# Editing a Nanobody Against a Serine-Rich, Greasy-Edged Surface

The surface covered here has two characters. One part is a loop rich in serines, full of polar groups that can hydrogen-bond. The other is oily, built from a chain-end loop and nearby helices. The target is a DUF493 domain-containing protein from Flavobacteriales, and the binder is a nanobody, a single antibody domain that makes contact mostly through three loops, CDR1 to CDR3.

Target: MEEFEGLKVQLEQTDFPQVYFFKFIVPNKNDNVARVSALYSSDTQVQMKPSSSGKFISMSAKQVMLSADEIISIYKKASAIEGIISL

Starting binder: DVQLVESGGGLVQAGGSLGLSCAASGTILRINAMGWYRQAPGKQREMVATSSTIGIVKYADSAKGRFTISRDNAKNTVYLQMNSLKPEDTAVYYCNYLDEDNTDLDYGYWGQGTQVTVSS

The predicted pose of the binder on its target:
């Protein structure tokens, strides 16, 4: 089951470089905040918002991306985080 | 308001299959993600599978290779095909829908849940 084929086709129809908006929701455990933050360059500002119960954290970032493959690589690395939702 | 209508739960023998469906109706603006979660007695609700509007599908490790999520965007319906079921899959399965403006998973729309029981 290929998780990213539809997204890759869509991204390849856009121009690069581009500012890409990443949004993830992670369970608030197992240092998931640090794991998601590590996906980005050190310059990237990451915004975080806990869910109402505190069980989940919404994490948003904007980063200049040079290619569709770079964007997909971030989503592939993020997918290793159990319970992550990639938006 | 959004209403979620679930179907397909029940009792099944180990190794069997079930198909779940969940239709979202009401005032539906823009879907960010739809998904399936489950909660076994005494445990926290856990993700089983999600399908986001940007085309990303994610499975829990326990579901990979056995479960398949799919969606029909025209009907705002999400499906979960569960194969090779095991007793540890016994849980209440919940449908979830996150709209464009609400990424707080605790505040998202949830179905009433459907019981899946897998006998050994």
């Amino acid at each position: 089951m290929e998780e990213f084929e539809g997204l890759k086709v869509q991204l390849e129809q856009t121009d690069f470089p581009q500012v890409y908006f990443f949004k993830f929701i992670v369970p608030n455990k197992n240092d998931n905040v640090a794991r998601v933050s590590a996906l980005y360059s050190s310059d990237t500002q990451v915004q975080m918002k806990p869910s109402s119960s505190g069980k989940f954290i919404s994490m948003s970032a904007k980063q200049v991306m040079l290619s569709a493959d770079e964007i997909i690589s971030i989503y592939k690395k993020a997918s290793a985080i159990e319970g992550i939702i990639s938006l | 308001d959004v209403q979620l209508v679930e179907s397909g739960g029940g009792l099944v023998q180990a190794g069997g299959s079930l198909g779940l469906s969940c239709a979202a109706s009401g005032t539906i603006l823009r879907i960010n993600a739809m998904g399936w979660y489950r909660q076994a007695p005494g445990k926290q609700r856990e993700m089983v599978a999600t399908s986001s509007t940007i085309g990303i599908v994610k499975y829990a490790d326990s579901a990979k290779g056995r479960f398949t999520i799919s969606r029909d965007n025209a009907k705002n319906t999400v499906y979960l095909q569960m194969n090779s079921l095991k007793p540890e899959d016994t849980a209440v399965y919940y449908c979830n829908y996150l709209d464009e403006d609400n990424t707080d998973l605790d505040y998202g729309y949830w179905g009433q849940g459907t019981q899946v029981t897998v006998s050994s």

Numbering is sequential along each chain. In the starting model, binder Asp104 and Asp106 (CDR3) hydrogen-bond with the target's serine loop, Ser51 to Ser53. Binder Ile54 and Ile56 (CDR2) pack against oily target residues, including Leu7, Tyr75 and Leu87. Binder Lys58 reaches the backbone of target Ser79.

Structures and outcomes alike are computed, not measured, and real binding may differ. Each trial edits the template, the best design so far, and an edit is kept only if it beats that template.

## Trial 1: Val57→Thr

Position 57 lies late in CDR2, at the rim of the interface. The edit scores level with the template, which stays. Val57 only brushes target Glu3, and Thr57 only brushes neighbouring Glu2. Binder Tyr59 also loses its packing on target Met1. The two side chains are similar in size and neither is well engaged, which probably explains the small effect.

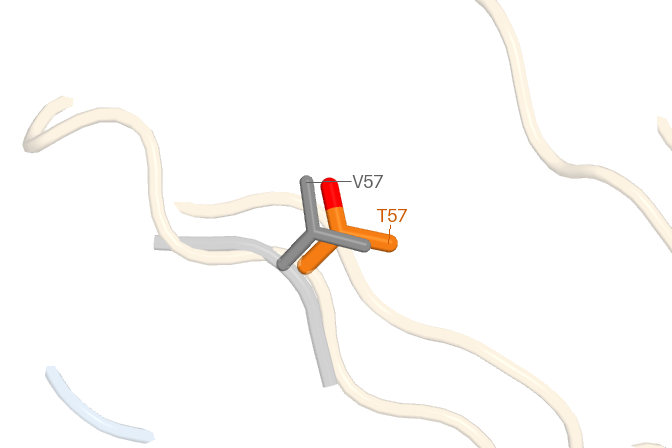
Val57→Thr, with the old side chain in gray and the new one in orange; no target residue (blue) is close enough to be drawn. Each close-up shows one of several predicted models, with close polar atoms joined by dashes; the description keeps to bonds found in a majority of the models.

## Trial 2: Asn32→Tyr/Thr103→Asn

One edit is in CDR1, the other in CDR3. Together they leave the score about where it was, and the template stands. Tyr32 packs on target Lys23 and Leu87, where Asn32 only grazed Leu87. Asn103 gives up Thr103's packing on Leu87, but hydrogen-bonds to Lys23 and packs on Ile25. Elsewhere, Ile56 loses target Ser86 and Tyr59 loses Met1. Gains and losses may roughly cancel.

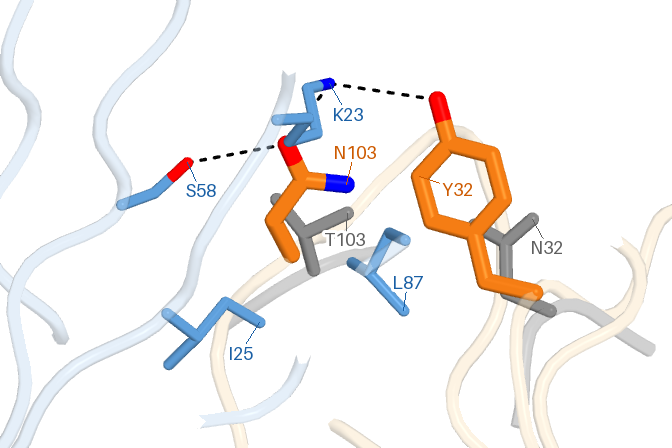
Asn32→Tyr and Thr103→Asn beside target Lys23, Ile25, Ser58 and Leu87.

## Trial 3: Tyr59→Phe

This edit removes a single hydroxyl at the end of CDR2. The modelled interaction is essentially unchanged, so the template is kept. Tyr59 packs on target Met1, while Phe59 hardly meets it; Thr103 also loses its packing on Leu87. Both side chains are aromatic and similar in size, and the hydroxyl had no recorded bond to lose.

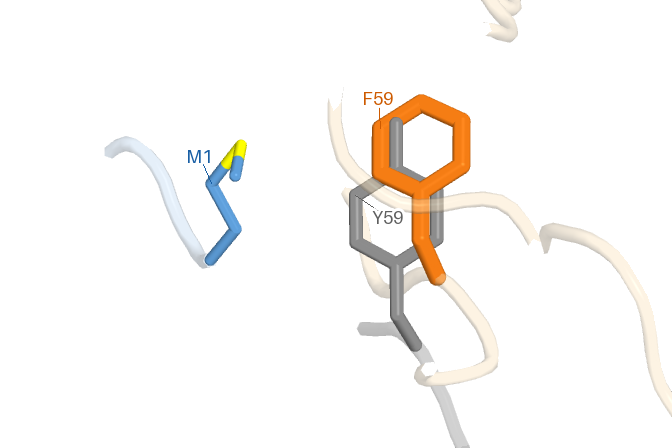
Tyr59→Phe near target Met1.

## Trial 4: Thr53→Ser

Residue 53 sits in CDR2, and the edit trims one methyl group. It scores above the template and becomes the new one. Neither Thr53 nor Ser53 holds a steady contact with the target. The changes appear in CDR3, where Thr103 swaps packing on target Leu87 for packing on Ile25 and a hydrogen bond to Ser58. Tyr59 again loses Met1. How the edit leads to this is not clear from the contacts.

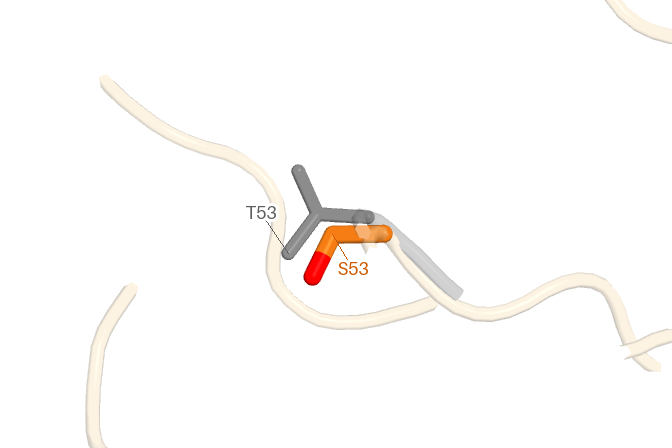
Thr53→Ser, with no target residue close enough to be drawn.

## Trial 5: Ser52→Thr/Leu105→Ile

Both edits keep the general character of the side chain, one in CDR2 and one in CDR3. The pair scores on a par with the template, which remains. Thr52 keeps Ser52's hydrogen bond to the backbone of target Ser86 and adds packing on Ser86 and Leu87. Ile105 still packs on Phe56 but loses Ile85. Here too, a gain and a loss may offset each other.

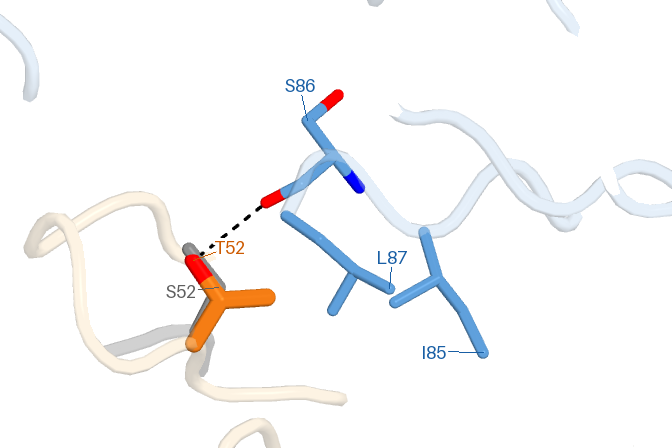
Ser52→Thr near target Ile85, Ser86 and Leu87.

## Trial 6: Asp106→Glu

Position 106, in CDR3, faces the target's serine loop. Lengthening its acid is predicted to destabilize the complex, so Asp106 stays. Asp106 hydrogen-bonds to the side chains of target Ser51 and Ser53 and to the backbone of Ser52 and Ser53. Glu106 keeps all of these except the bond to the Ser52 backbone. The charge is the same, so the likely culprit is the longer side chain, which may fit less well.

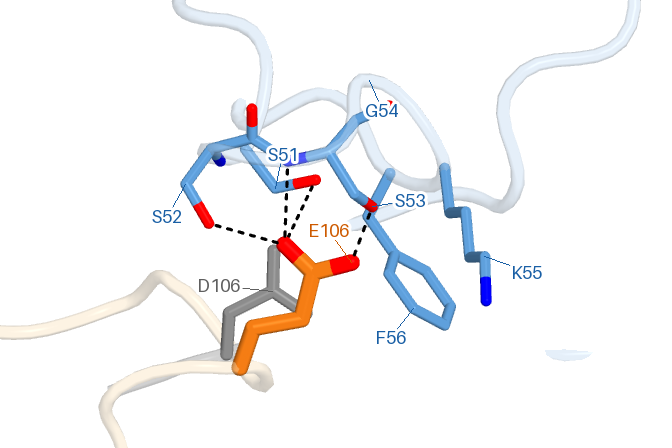
Asp106→Glu facing target Ser51, Ser52, Ser53, Gly54, Lys55 and Phe56.

## Trial 7: Ile56→Leu/Tyr107→Met

The first edit is in CDR2's oily contact, the second at the end of CDR3. The score barely moves, and neither edit is carried forward. Leu56 still packs on target Phe4, Leu7 and Tyr75, losing only Ser86. Met107 keeps its packing on target Ser52 but loses Tyr107's hydrogen bond there. Leucine is as oily as isoleucine, which suits this patch.

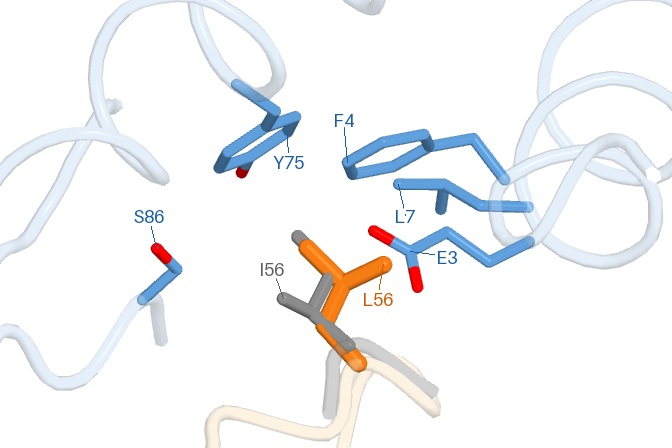
Ile56→Leu among target Glu3, Phe4, Leu7, Tyr75 and Ser86.

## Trial 8: Lys58→Asn/Thr103→Val

A long, charged CDR2 side chain becomes a short polar one, and a CDR3 threonine becomes oily. The modelled interaction gets stronger, and both edits enter the template. Lys58's bond to the Ser79 backbone gives way to Asn58's bonds to target Ser86, at both side chain and backbone, while packing on Ile84 remains. Val103 loses the hydrogen bond to Ser58 but packs on it and on Ile25. Valine plausibly suits Ile25, though the trial cannot divide the credit.

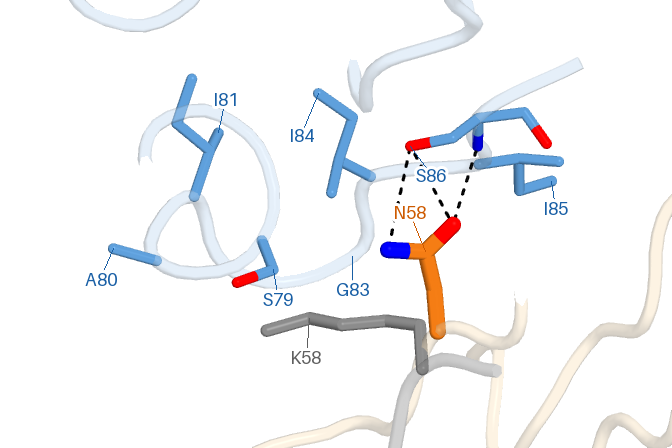
Lys58→Asn near target Ser79, Ala80, Ile81, Gly83, Ile84, Ile85 and Ser86.

## Trial 9: Gly55→Arg/Ile56→Thr

These neighbours sit at the tip of CDR2. Together they score far below the template, which is unchanged. Arg55, like Gly55, only skims target Glu3. Thr56 keeps Ser86 but loses Phe4, Leu7 and Tyr75. A smaller, more polar side chain probably fills this oily patch poorly, though Arg55 may share the blame.

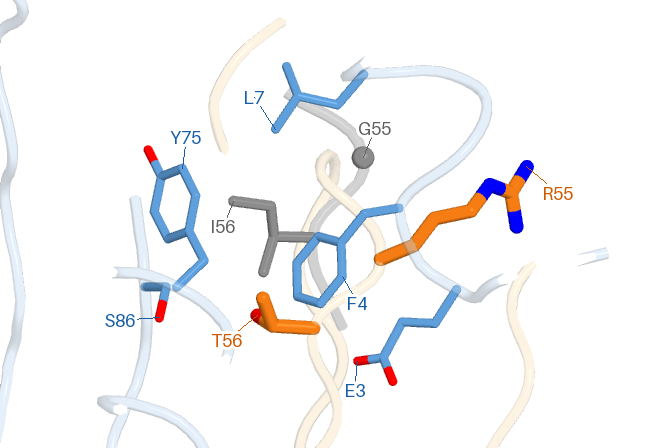
Gly55→Arg and Ile56→Thr near target Glu3, Phe4, Leu7, Tyr75 and Ser86.

## Trial 10: Val103→Ile/Asp106→Leu

Both edits are in CDR3, and the second replaces an acid with an oily side chain. The pair is predicted to destabilize the complex badly, and the template holds. Ile103 leaves target Ile25 and Ser58 for Lys49. Leu106 makes no steady contact, so every Asp106 bond to the serine loop is gone. An oily side chain cannot replace those hydrogen bonds, which may account for part of the drop.

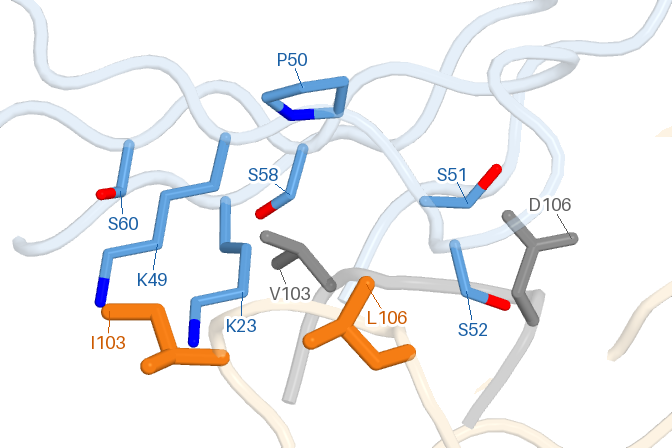
Val103→Ile and Asp106→Leu, with the old binder laid onto the new pose, near target Lys23, Lys49, Pro50, Ser51, Ser52, Ser58 and Ser60.

## Trial 11: Ile56→Leu/Asp106→Gly

Here the CDR2 leucine returns, paired with removal of the whole acid side chain at 106. The result is a near tie, and the template stays. Leu56 keeps all of Ile56's contacts. Gly106 has none, and the binder shifts on the target: Met47 and Thr50 lose target Gly83 and Ile85, while Ile31 gains Lys23 and Leu87 and Leu98 gains Ile85. These new contacts may compensate for the lost bonds.

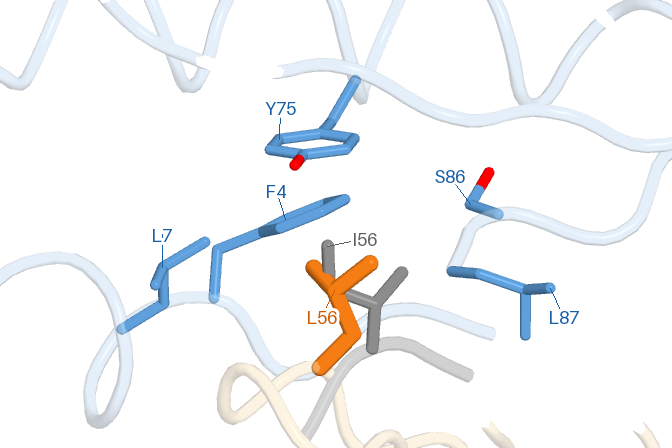
Ile56→Leu beside target Phe4, Leu7, Tyr75, Ser86 and Leu87.

## Trial 12: Ser52→Glu/Asp106→Gln

One edit adds a negative charge in CDR2; the other removes one in CDR3. The design scores far below the template, and neither edit is kept. Glu52 packs on target Ser86 instead of Leu87, and Gln106 loses all of Asp106's contacts. The binder shifts, again losing Gly83 and Ile85. Since Gly106 lost the same bonds without a penalty, that loss alone does not explain the fall; a charged Glu52 near oily Leu87 may contribute.

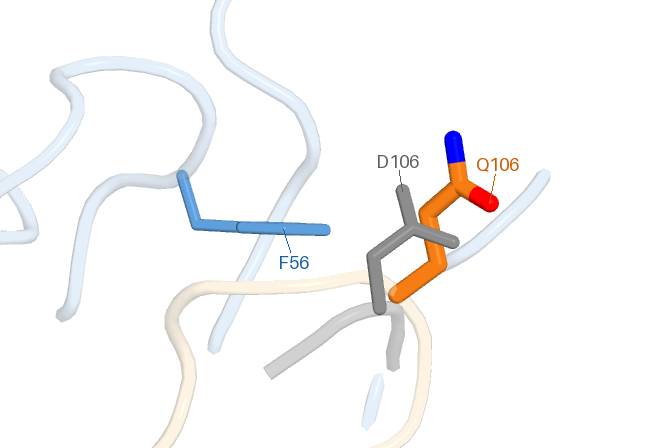
Asp106→Gln near target Phe56, with the old binder laid onto the new pose.

## Trial 13: Val57→Thr

The first edit comes back, now on an improved template. Once more the score stays put, and so does Val57. This time Val57 has no steady contact, whereas Thr57 hydrogen-bonds to target Glu3 through both its backbone and its side chain. Why these bonds bring no predicted benefit is not evident from the contacts.

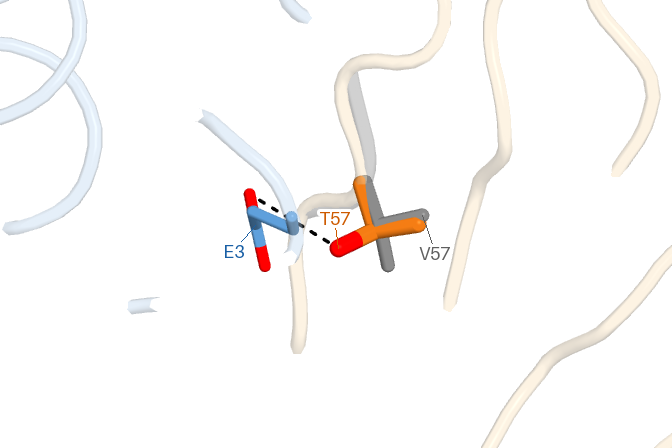
Val57→Thr beside target Glu3.

## Trial 14: Leu98→Asn/Tyr107→Trp

Both edits lie in CDR3. The modelled interaction becomes much weaker, and the template survives. Asn98 packs on target Ile25, which Leu98 only grazed. Trp107 trades target Ser52 for Phe56. Meanwhile Asn32 and Ile54 lose Leu87, and Thr50 loses Ile85. Bulky tryptophan may disturb its surroundings, but the two edits cannot be separated.

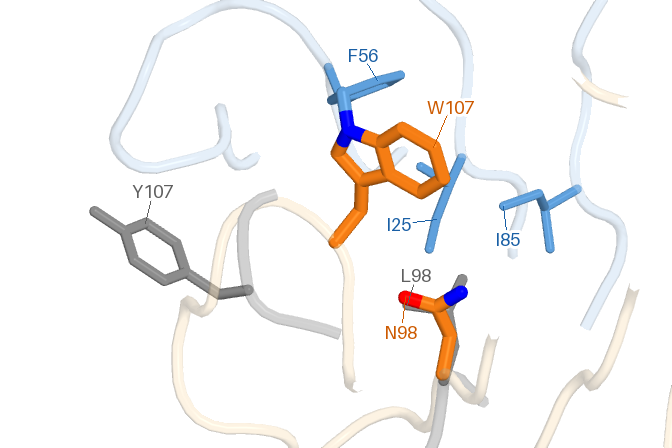
Leu98→Asn and Tyr107→Trp near target Ile25, Phe56 and Ile85, with the old binder laid onto the new pose.

## Trial 15: Ile31→Asp/Ile54→Leu

CDR1 gains an acid, and CDR2 swaps one oily side chain for another. The pair is predicted to stabilize the complex and becomes the template. Asp31 touches nothing steadily, and Leu54 loses Ile54's packing on target Tyr75 and Leu87. The gains are in CDR3: Asp101 forms a salt bridge with target Lys23, and Glu100 bonds to Lys23 through its backbone and packs on Leu87. Opposite charges attract, so the salt bridge is a plausible contributor.

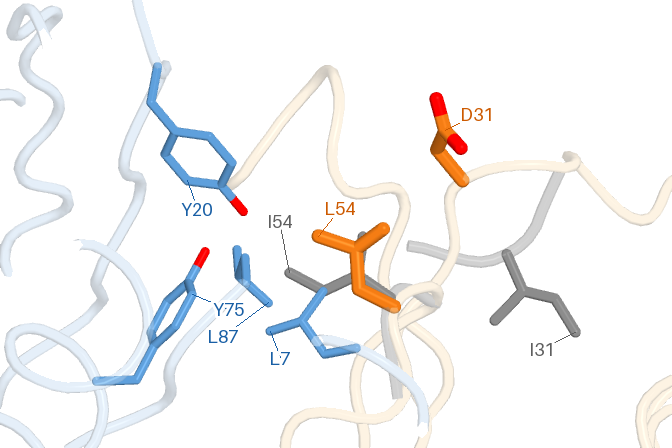
Ile31→Asp and Ile54→Leu near target Leu7, Tyr20, Tyr75 and Leu87.

## Trial 16: Leu54→His/Asp104→Asn

The last pair puts a polar ring in CDR2 and neutralizes an acid in CDR3. It scores far below the template, which is retained. His54 gains a hydrogen bond to target Tyr20, but Asn104 loses all of Asp104's contacts with Ser51 and Ser52. Asn58 also loses Ile84 and its bond to the Ser86 side chain. Asparagine is close to aspartate in size, so the missing charge may matter, though His54 could also contribute.

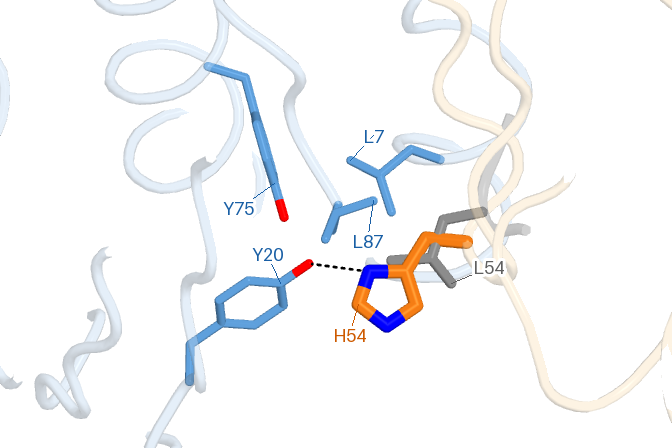
Leu54→His near target Leu7, Tyr20, Tyr75 and Leu87.

## The best design

The template from Trial 15 is the overall best, and is predicted to be far better than the start. It carries Ile31→Asp, Thr53→Ser, Ile54→Leu, Lys58→Asn and Thr103→Val.

Final binder: DVQLVESGGGLVQAGGSLGLSCAASGTILRDNAMGWYRQAPGKQREMVATSSSLGIVNYADSAKGRFTISRDNAKNTVYLQMNSLKPEDTAVYYCNYLDEDNVDLDYGYWGQGTQVTVSS

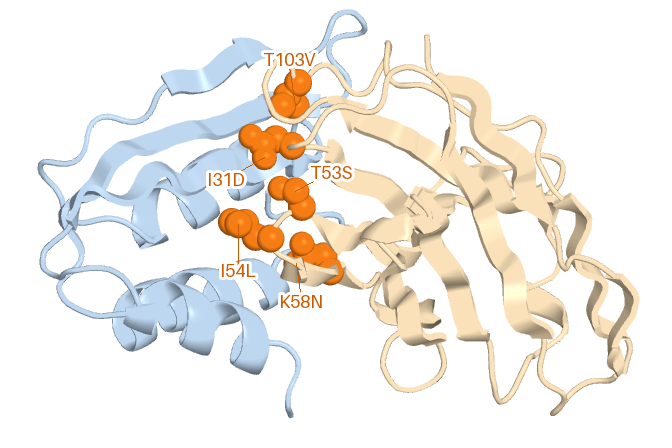
The whole final complex, target pale blue and binder pale orange, with the side chains that differ from the start as orange spheres.

## What this target wants from a binder

The predictions favor short acids facing the serine loop. Asp104 and Asp106 hold target Ser51 to Ser53 in the best design. At 106, glutamate alone is worse, and leucine and glutamine fall in far weaker pairs. Yet glycine, paired with Leu56, holds level after a shift in pose, so Asp106 is favored rather than essential. At 104, the only replacement, asparagine, fares badly alongside His54.

Position 56 wants an oily side chain against target Leu7 and Tyr75: isoleucine and leucine both serve, while threonine appears in a far weaker pair. Position 58 favors asparagine, which bonds to target Ser86, and 103 favors valine, which packs on Ile25, though these two arrived together. An acid at 101 can pair with target Lys23. Position 52 seems to prefer a small, uncharged side chain.

Positions 57 and 59 tolerate the modest swaps tried, so they offer little leverage. Best avoided are polar replacements in the oily patch and bulky or oily ones beside the serine loop. One open question is binder Asp61, which sits near target Glu82, a like charge that no trial edits.